Side-chain replacements in a nanobody against a Panacea domain protein

The target is an antitoxin SocA-like Panacea domain-containing protein from Pseudomonadota: MLQNRNREKFIQAILYFAHNTVALGKVKLFKLLYLLDFEHFRQTGRSVTGLEYRAWKMGPVPSELVQEWDELQDDLAAAIRIESRPVIDYERQNVVPRIDFDASHFSKRELRLMEQVAARYRGTLSGKMIDVTHAENGAWTKVWAEGEGRDRTIPYELAIADDAPNREAVLQAAADYEAIEAARSA

The starting binder is a nanobody of 121 residues: QVQLQESGGGLVQPGGSLRLSCAASGFTFRYTAMSWVRQAPGEGREWVSFIFTLSGSTYYADSVKGRFTIARDNVKNTLYLLMDSLKSDDTAVYYCAKPGGSGDDEGELYWGQGTQVTVSS

Predicted starting complex, target first:
């Protein structure tokens, strides 16, 4: 369902992370995308990629990427491949870029946020990750609700704290963007 | 194709300084995080320093903090490592590296050829 510039930005965000982190596995990629989209929404009322996120036990998952993970659509398959490697007692699926990153799809804010997210998980060279479970503003935690919210959508509005001074302004901006996009689709 | 060419190594006495350079080509350098990694004789490769793109945020291994400085020049596509207060323990081949290598590399990095740094009295 991600079409037009959202699909292009989604693919390029994956390429950014593939070129700026190491050991980029499935779970790590999902968490990086979630952190990027929810922080951008918290600041502006828009996500970067337009992905929908659901609450799973290991953390938030992007519905659209999960749906195509085992058989990538042609455009994503031209940009990346999934390399499976046996490790001691499981198989690790790594994202390997096929093409270079194209920054022209992103604003300066989006580029800075992608770097901040990548830096937080600097790509531990030993293959370990910094624990990203519960590291965000609590949106996943609120929906997961100790398992009661399993596989429910994580609303982007939860990126904004209830007492944030800019909450109404950001939600109004989000509503304005939605109205603009609805008019373009009409 | 990715090319990374390190230079600037040499023999120095303890307490001395060196400036390493890495000429990069074949990829969009300014949007790629860059690393220095070193390998001492008979040992595995050790991460030294890491620099991000837009902010220029830098990170260092504890063993080199306060003595080494990583820098990048996005116009010349060159990565630098400024090494001060060198110790014999810093003797190693130093490699320039970037993410995105095949999964059979250490940490899935693409590596240069390396430049030898020897700290000896």
């Amino acid at each position: 369902m991600l079409q037009n510039r959202n699909r292009e930005k989604f693919i390029q965000a994956i390429l950014y992370f593939a070129h700026n982190t190491v050991a980029l596995g499935k779970v790590k990629l999902f968490k990086l995308l979630y952190l990027l989209d929810f922080e951008h929404f918290r600041q502006t009322g828009r996500s970067v990629t337009g992905l929908e996120y659901r609450a799973w036990k290991m953390g938030p998952v992007p519905s659209e990427l999960v749906q195509e993970w085992d058989e990538l659509q042609d455009d994503l398959a031209a940009a990346i491949r999934i390399e499976s490697r046996p490790v001691i007692d499981y198989e690790r699926q790594n994202v390997v870029p096929r093409i270079d990153f194209d920054a022209s799809h992103f604003s300066k804010r989006e580029l800075r946020l992608m770097e901040q997210v990548a830096a937080r998980y600097r790509g531990t060279l030993s293959g370990k990750m910094i624990d990203v479970t519960h590291a965000e503003n609590g949106a996943w935690t609120k929906v997961w609700a100790e398992g009661e919210g399993r596989d429910r959508t994580i609303p982007y509005e939860l990126a904004i704290a209830d007492d944030a001074p800019n909450r109404e302004a950001v939600l109004q901006a989000a509503a304005d963007y939605e109205a603009i996009e609805a008019a373009r689709s009409a | 194709q990715v090319q990374l060419q390190e230079s600037g190594g040499g023999l120095v006495q303890p307490g001395g300084s060196l400036r390493l350079s890495c000429a990069a080509s074949g990829f969009t350098f300014r949007y790629t995080a860059m690393s220095w990694v070193r390998q001492a004789p008979g040992e595995g490769r050790e991460w030294v320093s890491f620099i991000f793109t837009l902010s220029g945020s830098t990170y260092y291994a504890d063993s080199v903090k306060g003595r080494f400085t990583i820098a990048r020049d996005n116009v010349k596509n060159t990565l630098y490592l400024l090494m001060d207060s060198l110790k014999s323990d810093d003797t190693a081949v130093y490699y320039c590296a970037k993410p995105g290598g095949s999964g059979d590399d250490e940490g899935e990095l693409y590596w240069g050829q390396g430049t030898q740094v020897t700290v000896s009295s």

The site spans the target's helix and loop from Tyr16 to Ala23, strands bearing Glu83, Arg85, Arg92 and Asn94, a loop at Asp100, and a helical face around Glu115. The binder meets it mainly through its loops CDR1, CDR2 and CDR3. Numbering is sequential along each chain and follows no antibody scheme.

Every structure here, and every gain, loss or tie, is computed rather than measured. Each mutant is made from and compared with the parent, the best binder so far.

Is Thr28Lys/Gly107Tyr good or bad for binding? Bad, by prediction. The parent's Thr28 hydrogen-bonds to target Asp100, while Gly107 grazes target Val22 and Ala23. Lysine might seem to suit an aspartate, but the mutant cannot be placed reliably, so the cause stays open.

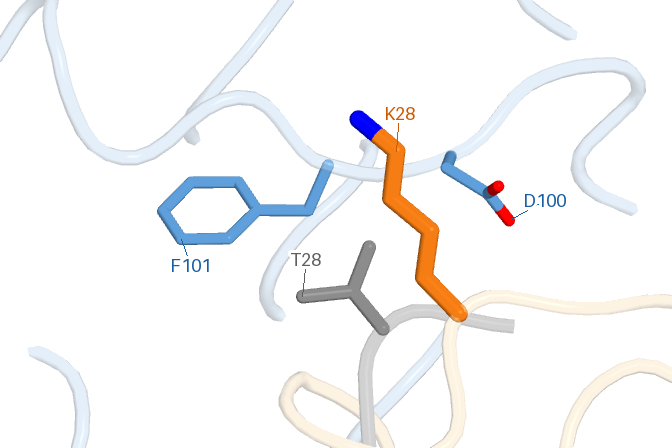
Thr28Lys beside target Asp100 and Phe101, with the old side chain gray, the new one orange and target residues blue. The close-ups each come from a single predicted structure, whose polar contacts are dashed; some don't hold up in repeat predictions, and the text doesn't count them.

Does Thr53Asn/Gly100Tyr improve on the parent? No, predicted binding declines. Thr53 hydrogen-bonds to target Glu115, and Gly100 lies close to target Ala18 and Pro97. The mutant's position is uncertain; asparagine may disturb that bonding, or tyrosine may lack room.

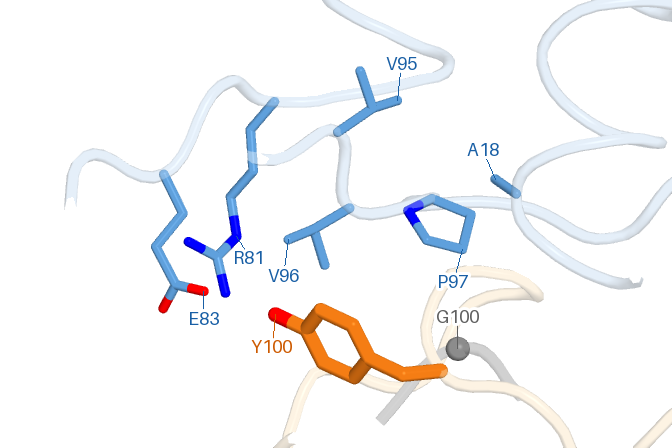
Gly100Tyr, laid onto the parent's pose, near target Ala18, Val96 and Pro97.

How does Thr53Ser/Glu108Phe alter the interaction? The modelled interaction is greatly enhanced, and this mutant becomes the parent. In CDR3, Glu108 forms a salt bridge with target Arg92 and hydrogen bonds with target Ala23 and Asn94. Phe108 instead packs against these residues and target Arg85, suggesting that this polar patch also offers a surface for a ring. Ser53 keeps only the backbone hydrogen bond to target Glu115. Either replacement may contribute to the gain.

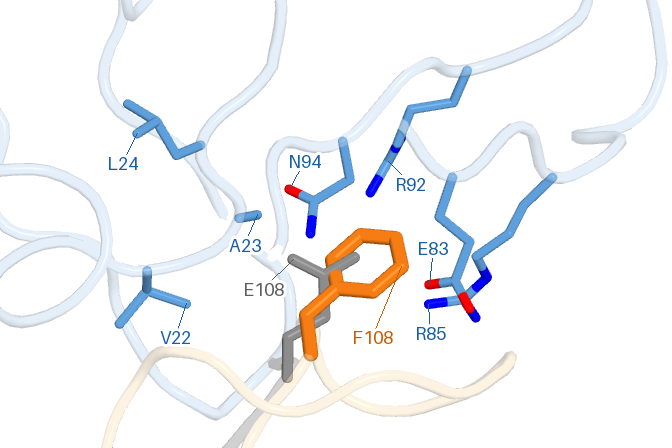
Glu108Phe among target Ala23, Arg85, Arg92 and Asn94.

True or false: Thr32Tyr/Gly107Ala binds less tightly than the parent? True, it is predicted to bind far less tightly. Thr32 just reaches target His19 and Asn20, and Gly107 now shares a main-chain hydrogen bond with target Ala23. No dependable complex emerges, perhaps because these spots leave little space.

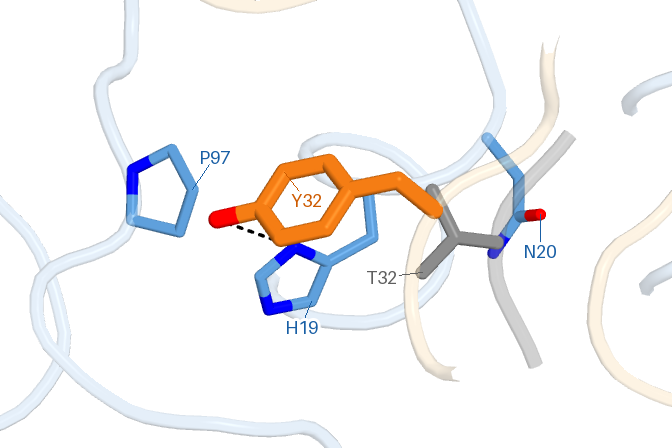
Thr32Tyr near target His19, Asn20 and Pro97.

Would Tyr31Glu/Phe108Ala be worth keeping? No, computed binding falls sharply. Tyr31 rests against target Phe101 and Ala103, and Phe108 covers the patch around target Asn94. Removing both rings probably costs too much packing, though the mutant's own contacts cannot be assigned.

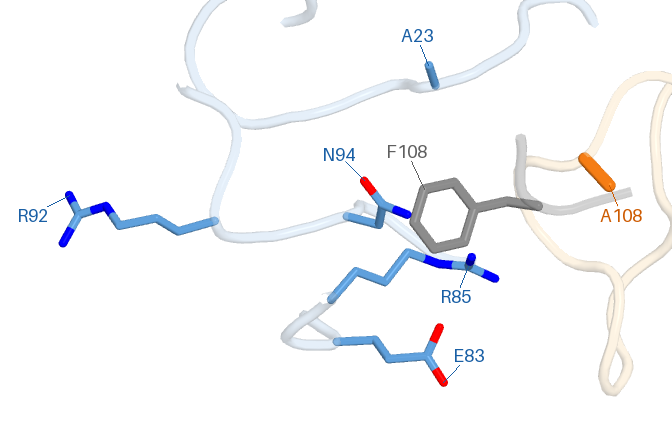
Phe108Ala facing target Ala23, Arg92 and Asn94.

Is Phe52Gly/Phe108Tyr good or bad for binding? Very bad, in the prediction. Phe52 lies along target Glu115, Ala118 and Ala119, a surface glycine cannot cover. Tyrosine adds only a hydroxyl at 108, but without a trustworthy structure neither replacement can be cleared.

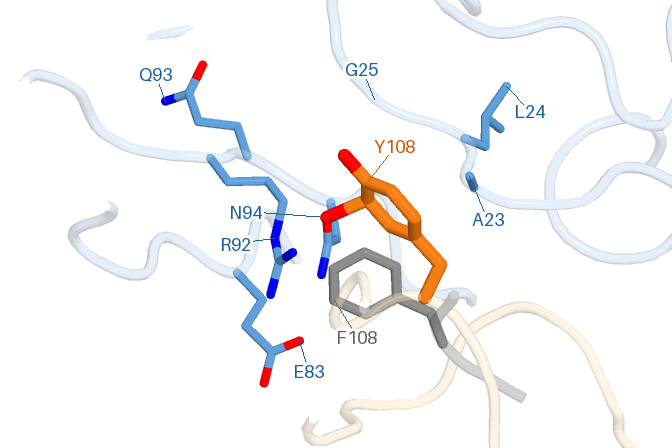
Phe108Tyr near target Ala23, Arg92 and Asn94.

Does Tyr59Pro/Asp104Tyr bind better than the parent? No, predicted binding is on a par, and the parent stays. Proline packs against target Arg122 as tyrosine does. Tyr104 trades a backbone hydrogen bond to target Arg85 for packing against it and target Glu83. Contacts lost by binder Gly107, Phe108 and Leu109 may offset any benefit.

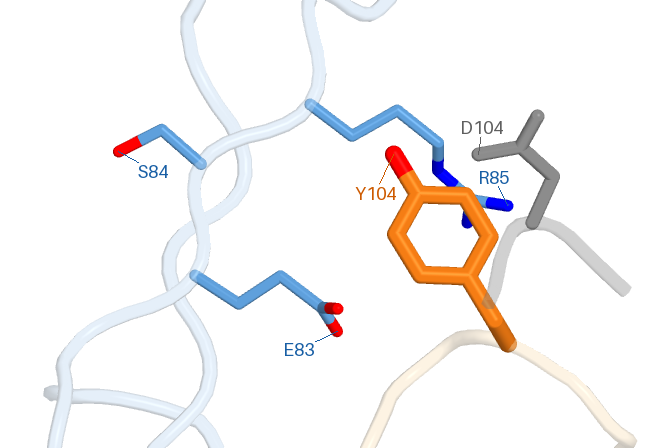
Asp104Tyr alongside target Glu83, Ser84 and Arg85.

What does Ser35Val/Pro99Tyr do to the interaction? It greatly diminishes the modelled interaction. Ser35 brushes target Leu125, while Pro99 nestles against target His19, Asn20 and Thr21. The mutant has no clear placement; a compact, rigid proline may fit where tyrosine cannot.

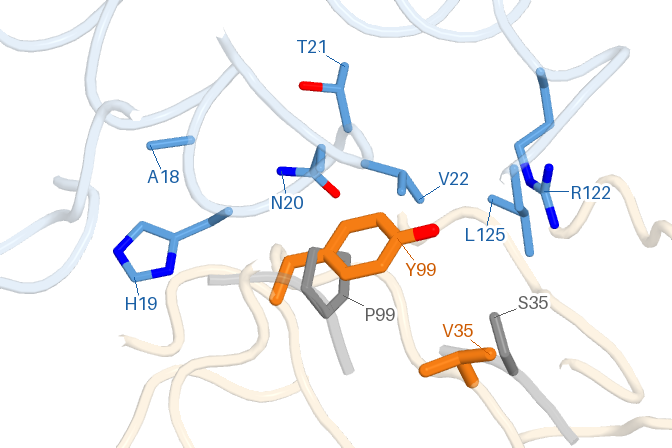
Pro99Tyr and Ser35Val with target His19, Asn20, Thr21 and Leu125.

True or false: Thr28Asn/Ser55Tyr binds less tightly than the parent? False; it is predicted to bind more tightly and becomes the parent. Asn28 and Tyr55 keep the backbone hydrogen bonds to target Asp100 and Glu115 respectively, exchanging side-chain hydrogen bonds for packing. Tyr55 also reaches target Leu111 and Arg112, whose carbon chains plausibly suit a ring. Nearby, binder Ser53 gains hydrogen bonds to target Asn20, and binder Leu54 meets target Tyr16. The credit belongs to the pair.

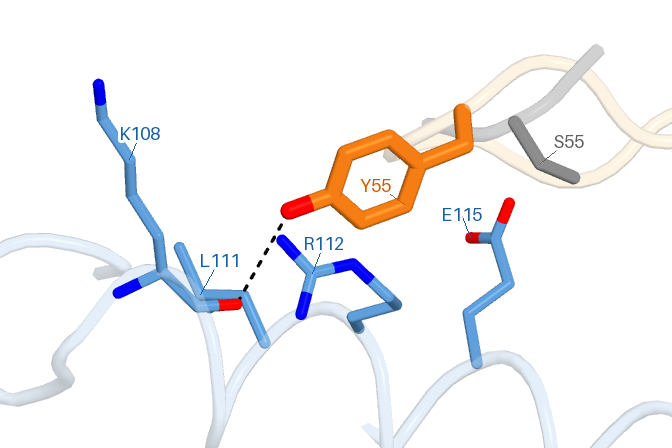
Ser55Tyr beside target Leu111, Arg112 and Glu115.

Is Leu54Gly/Phe108Tyr worth adopting? No, expected binding declines. Leu54 packs among target Tyr16, Leu111 and Glu115, whereas glycine hardly reaches the last of these. Tyr108 preserves the packing against target Ala23 and Asn94, so the missing leucine is the likelier cause.

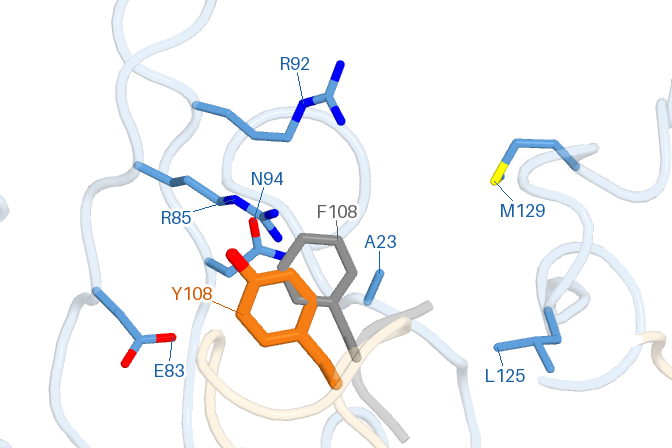
Phe108Tyr with target Ala23, Arg85 and Asn94.

Is Asn28Ser/Tyr31Asp good or bad for binding? The predicted effect is very bad. In the parent, these CDR1 residues cover target Asp100, Phe101 and Ala103. The mutant's arrangement is unresolved, but aspartate removes a ring and may be repelled by target Asp100.

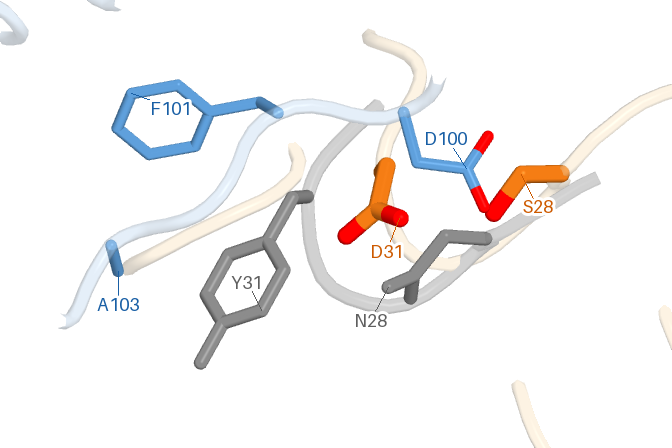
Tyr31Asp and Asn28Ser near target Asp100, Phe101 and Ala103.

Does Phe52Lys/Phe108Leu improve binding? No, computed binding drops steeply. Phe52 now spans target Asn20 and the surface from target Glu115 to Arg122, while Phe108 rests on target Ala23 and Asn94. No convincing fit appears. Burying lysine's charge may be costly, and leucine lacks a flat face.

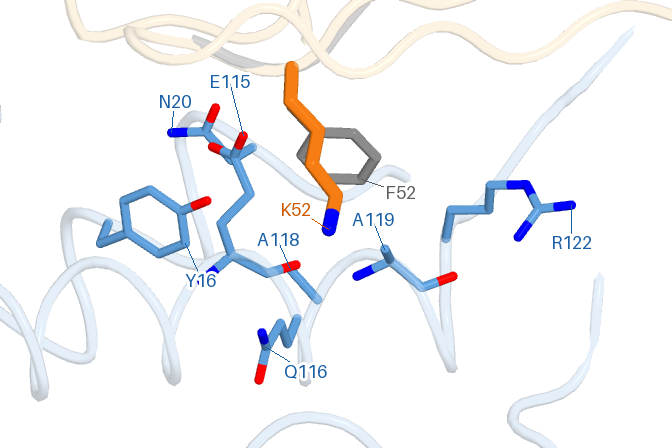
Phe52Lys, laid onto the parent's pose, among target Asn20, Glu115, Ala119 and Arg122.

How does Ser53Thr/Leu54Phe change the interaction? The predicted interaction is much diminished. Neither new residue holds a stable contact, so serine's bonds to target Asn20 and leucine's packing around target Leu111 vanish. New contacts elsewhere apparently fail to compensate. Since Thr53 does engage the target in the starting binder, the bulkier Phe54 may be displacing CDR2.

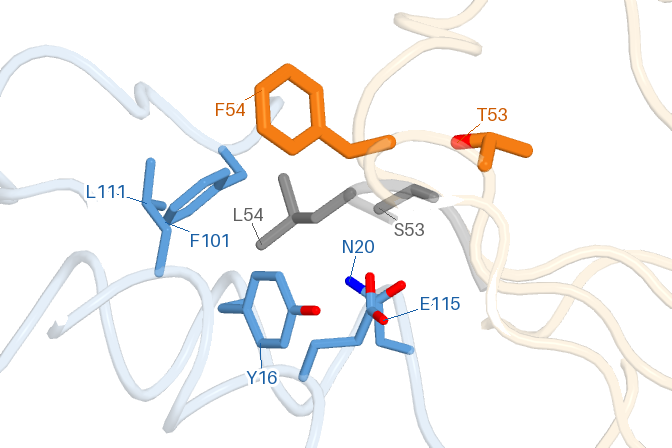
Leu54Phe and Ser53Thr with target Tyr16, Asn20, Leu111 and Glu115.

True or false: Tyr55Ser/Gly103Pro binds less tightly than the parent? True, and by a wide predicted margin. Ser55 regains a hydrogen bond to target Glu115 but gives up the ring's packing. Pro103 loses glycine's backbone bonds to target Glu83 and Arg85, plausibly because proline lacks an amide hydrogen and restricts the loop.

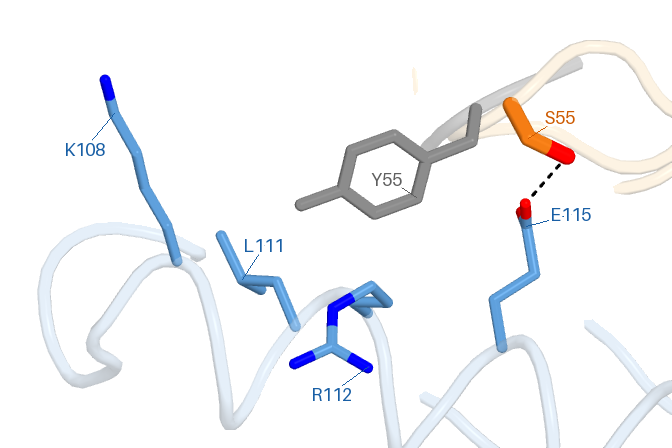
Tyr55Ser facing target Leu111, Arg112 and Glu115.

Would Pro99Glu/Gly101Trp be worth keeping? No, modelled binding is far weaker. Pro99 fits against target His19 through Thr21, and Gly101 skims target Asn94 and Val96. The new contacts are unknown, but losing proline and adding a large ring could reshape CDR3.

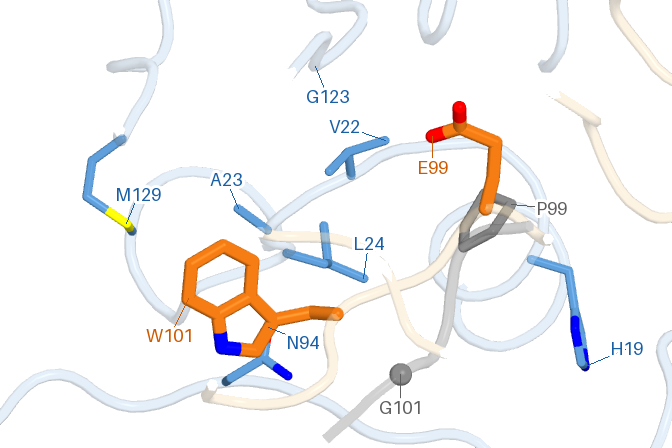
Gly101Trp and Pro99Glu, laid onto the parent's pose, near target His19, Val22 and Asn94.

Is Thr32Tyr/Tyr55Asp good or bad for binding? Very bad, as computed. Thr32 sits at the edge of target His19 and Asn20, and Tyr55 covers the target helix. As with the earlier Tyr32 mutant, no reliable complex results. Crowding is possible, as is repulsion between Asp55 and target Glu115.

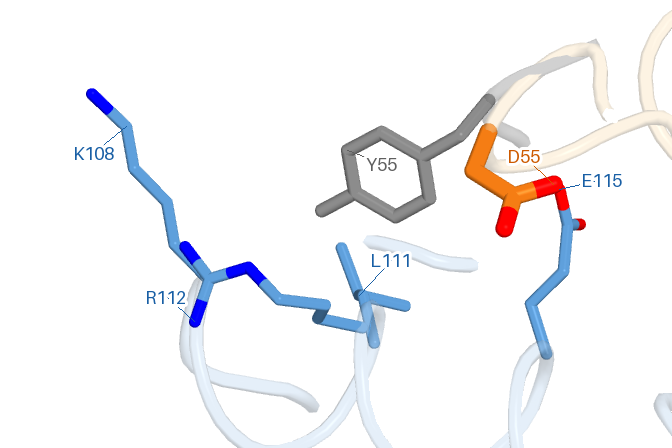
Tyr55Asp, laid onto the parent's pose, beside target Leu111, Arg112 and Glu115.

Does Leu54Arg/Gly103Tyr improve on the parent? No, predicted binding declines greatly. Of leucine's partners, Arg54 retains only target Leu111, and neighboring CDR2 residues lose contacts too. Tyr103 keeps the backbone bond to target Glu83 and adds packing against target Arg92 and Asn94, but loses the bond to target Arg85. A long, charged side chain probably fits leucine's niche poorly.

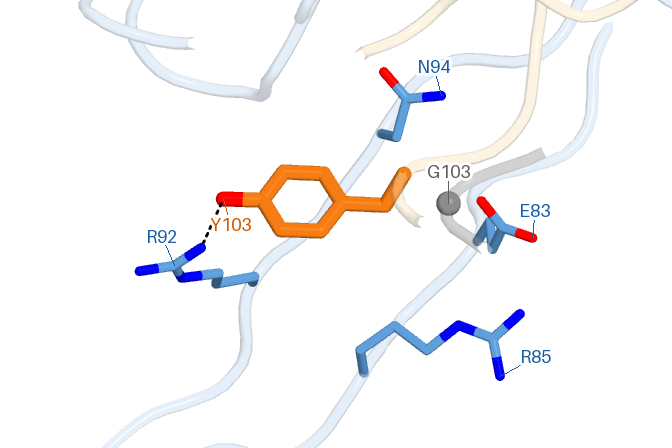
Gly103Tyr among target Glu83, Arg85, Arg92 and Asn94.

The best design overall carries Thr28Asn/Thr53Ser/Ser55Tyr/Glu108Phe and is predicted to bind far better than the start, with a confidently modelled interface: QVQLQESGGGLVQPGGSLRLSCAASGFNFRYTAMSWVRQAPGEGREWVSFIFSLYGSTYYADSVKGRFTIARDNVKNTLYLLMDSLKSDDTAVYYCAKPGGSGDDEGFLYWGQGTQVTVSS

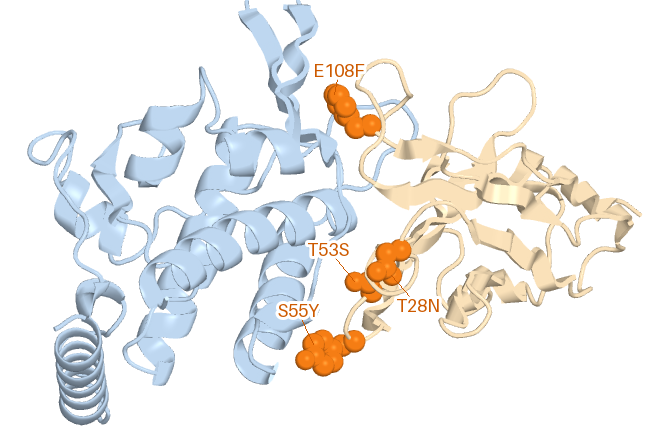
The final complex, with the target pale blue, the binder pale orange and side chains that differ from the start as orange spheres.

Because replacements come in pairs, the preferences of single positions are inferences. In CDR2, the predictions favor rings at 52 and 55 against the target's Glu115 helix, leucine at 54 beside target Tyr16 and Leu111, and a small serine at 53 bonding to target Asn20. In CDR1, they favor Tyr31 against target Phe101, with a neutral polar residue such as Asn28 beside target Asp100. In CDR3, they favor Phe108 over target Ala23 and Asn94, a compact Pro99, and a Gly103 whose backbone can reach target Glu83 and Arg85.

Binder positions 59 and 104 appear more forgiving. The predictions argue against stripping away the packing side chains, placing charges at 31, 52, 54, 55 or 99, and adding bulk at 32, 54 or the CDR3 glycines.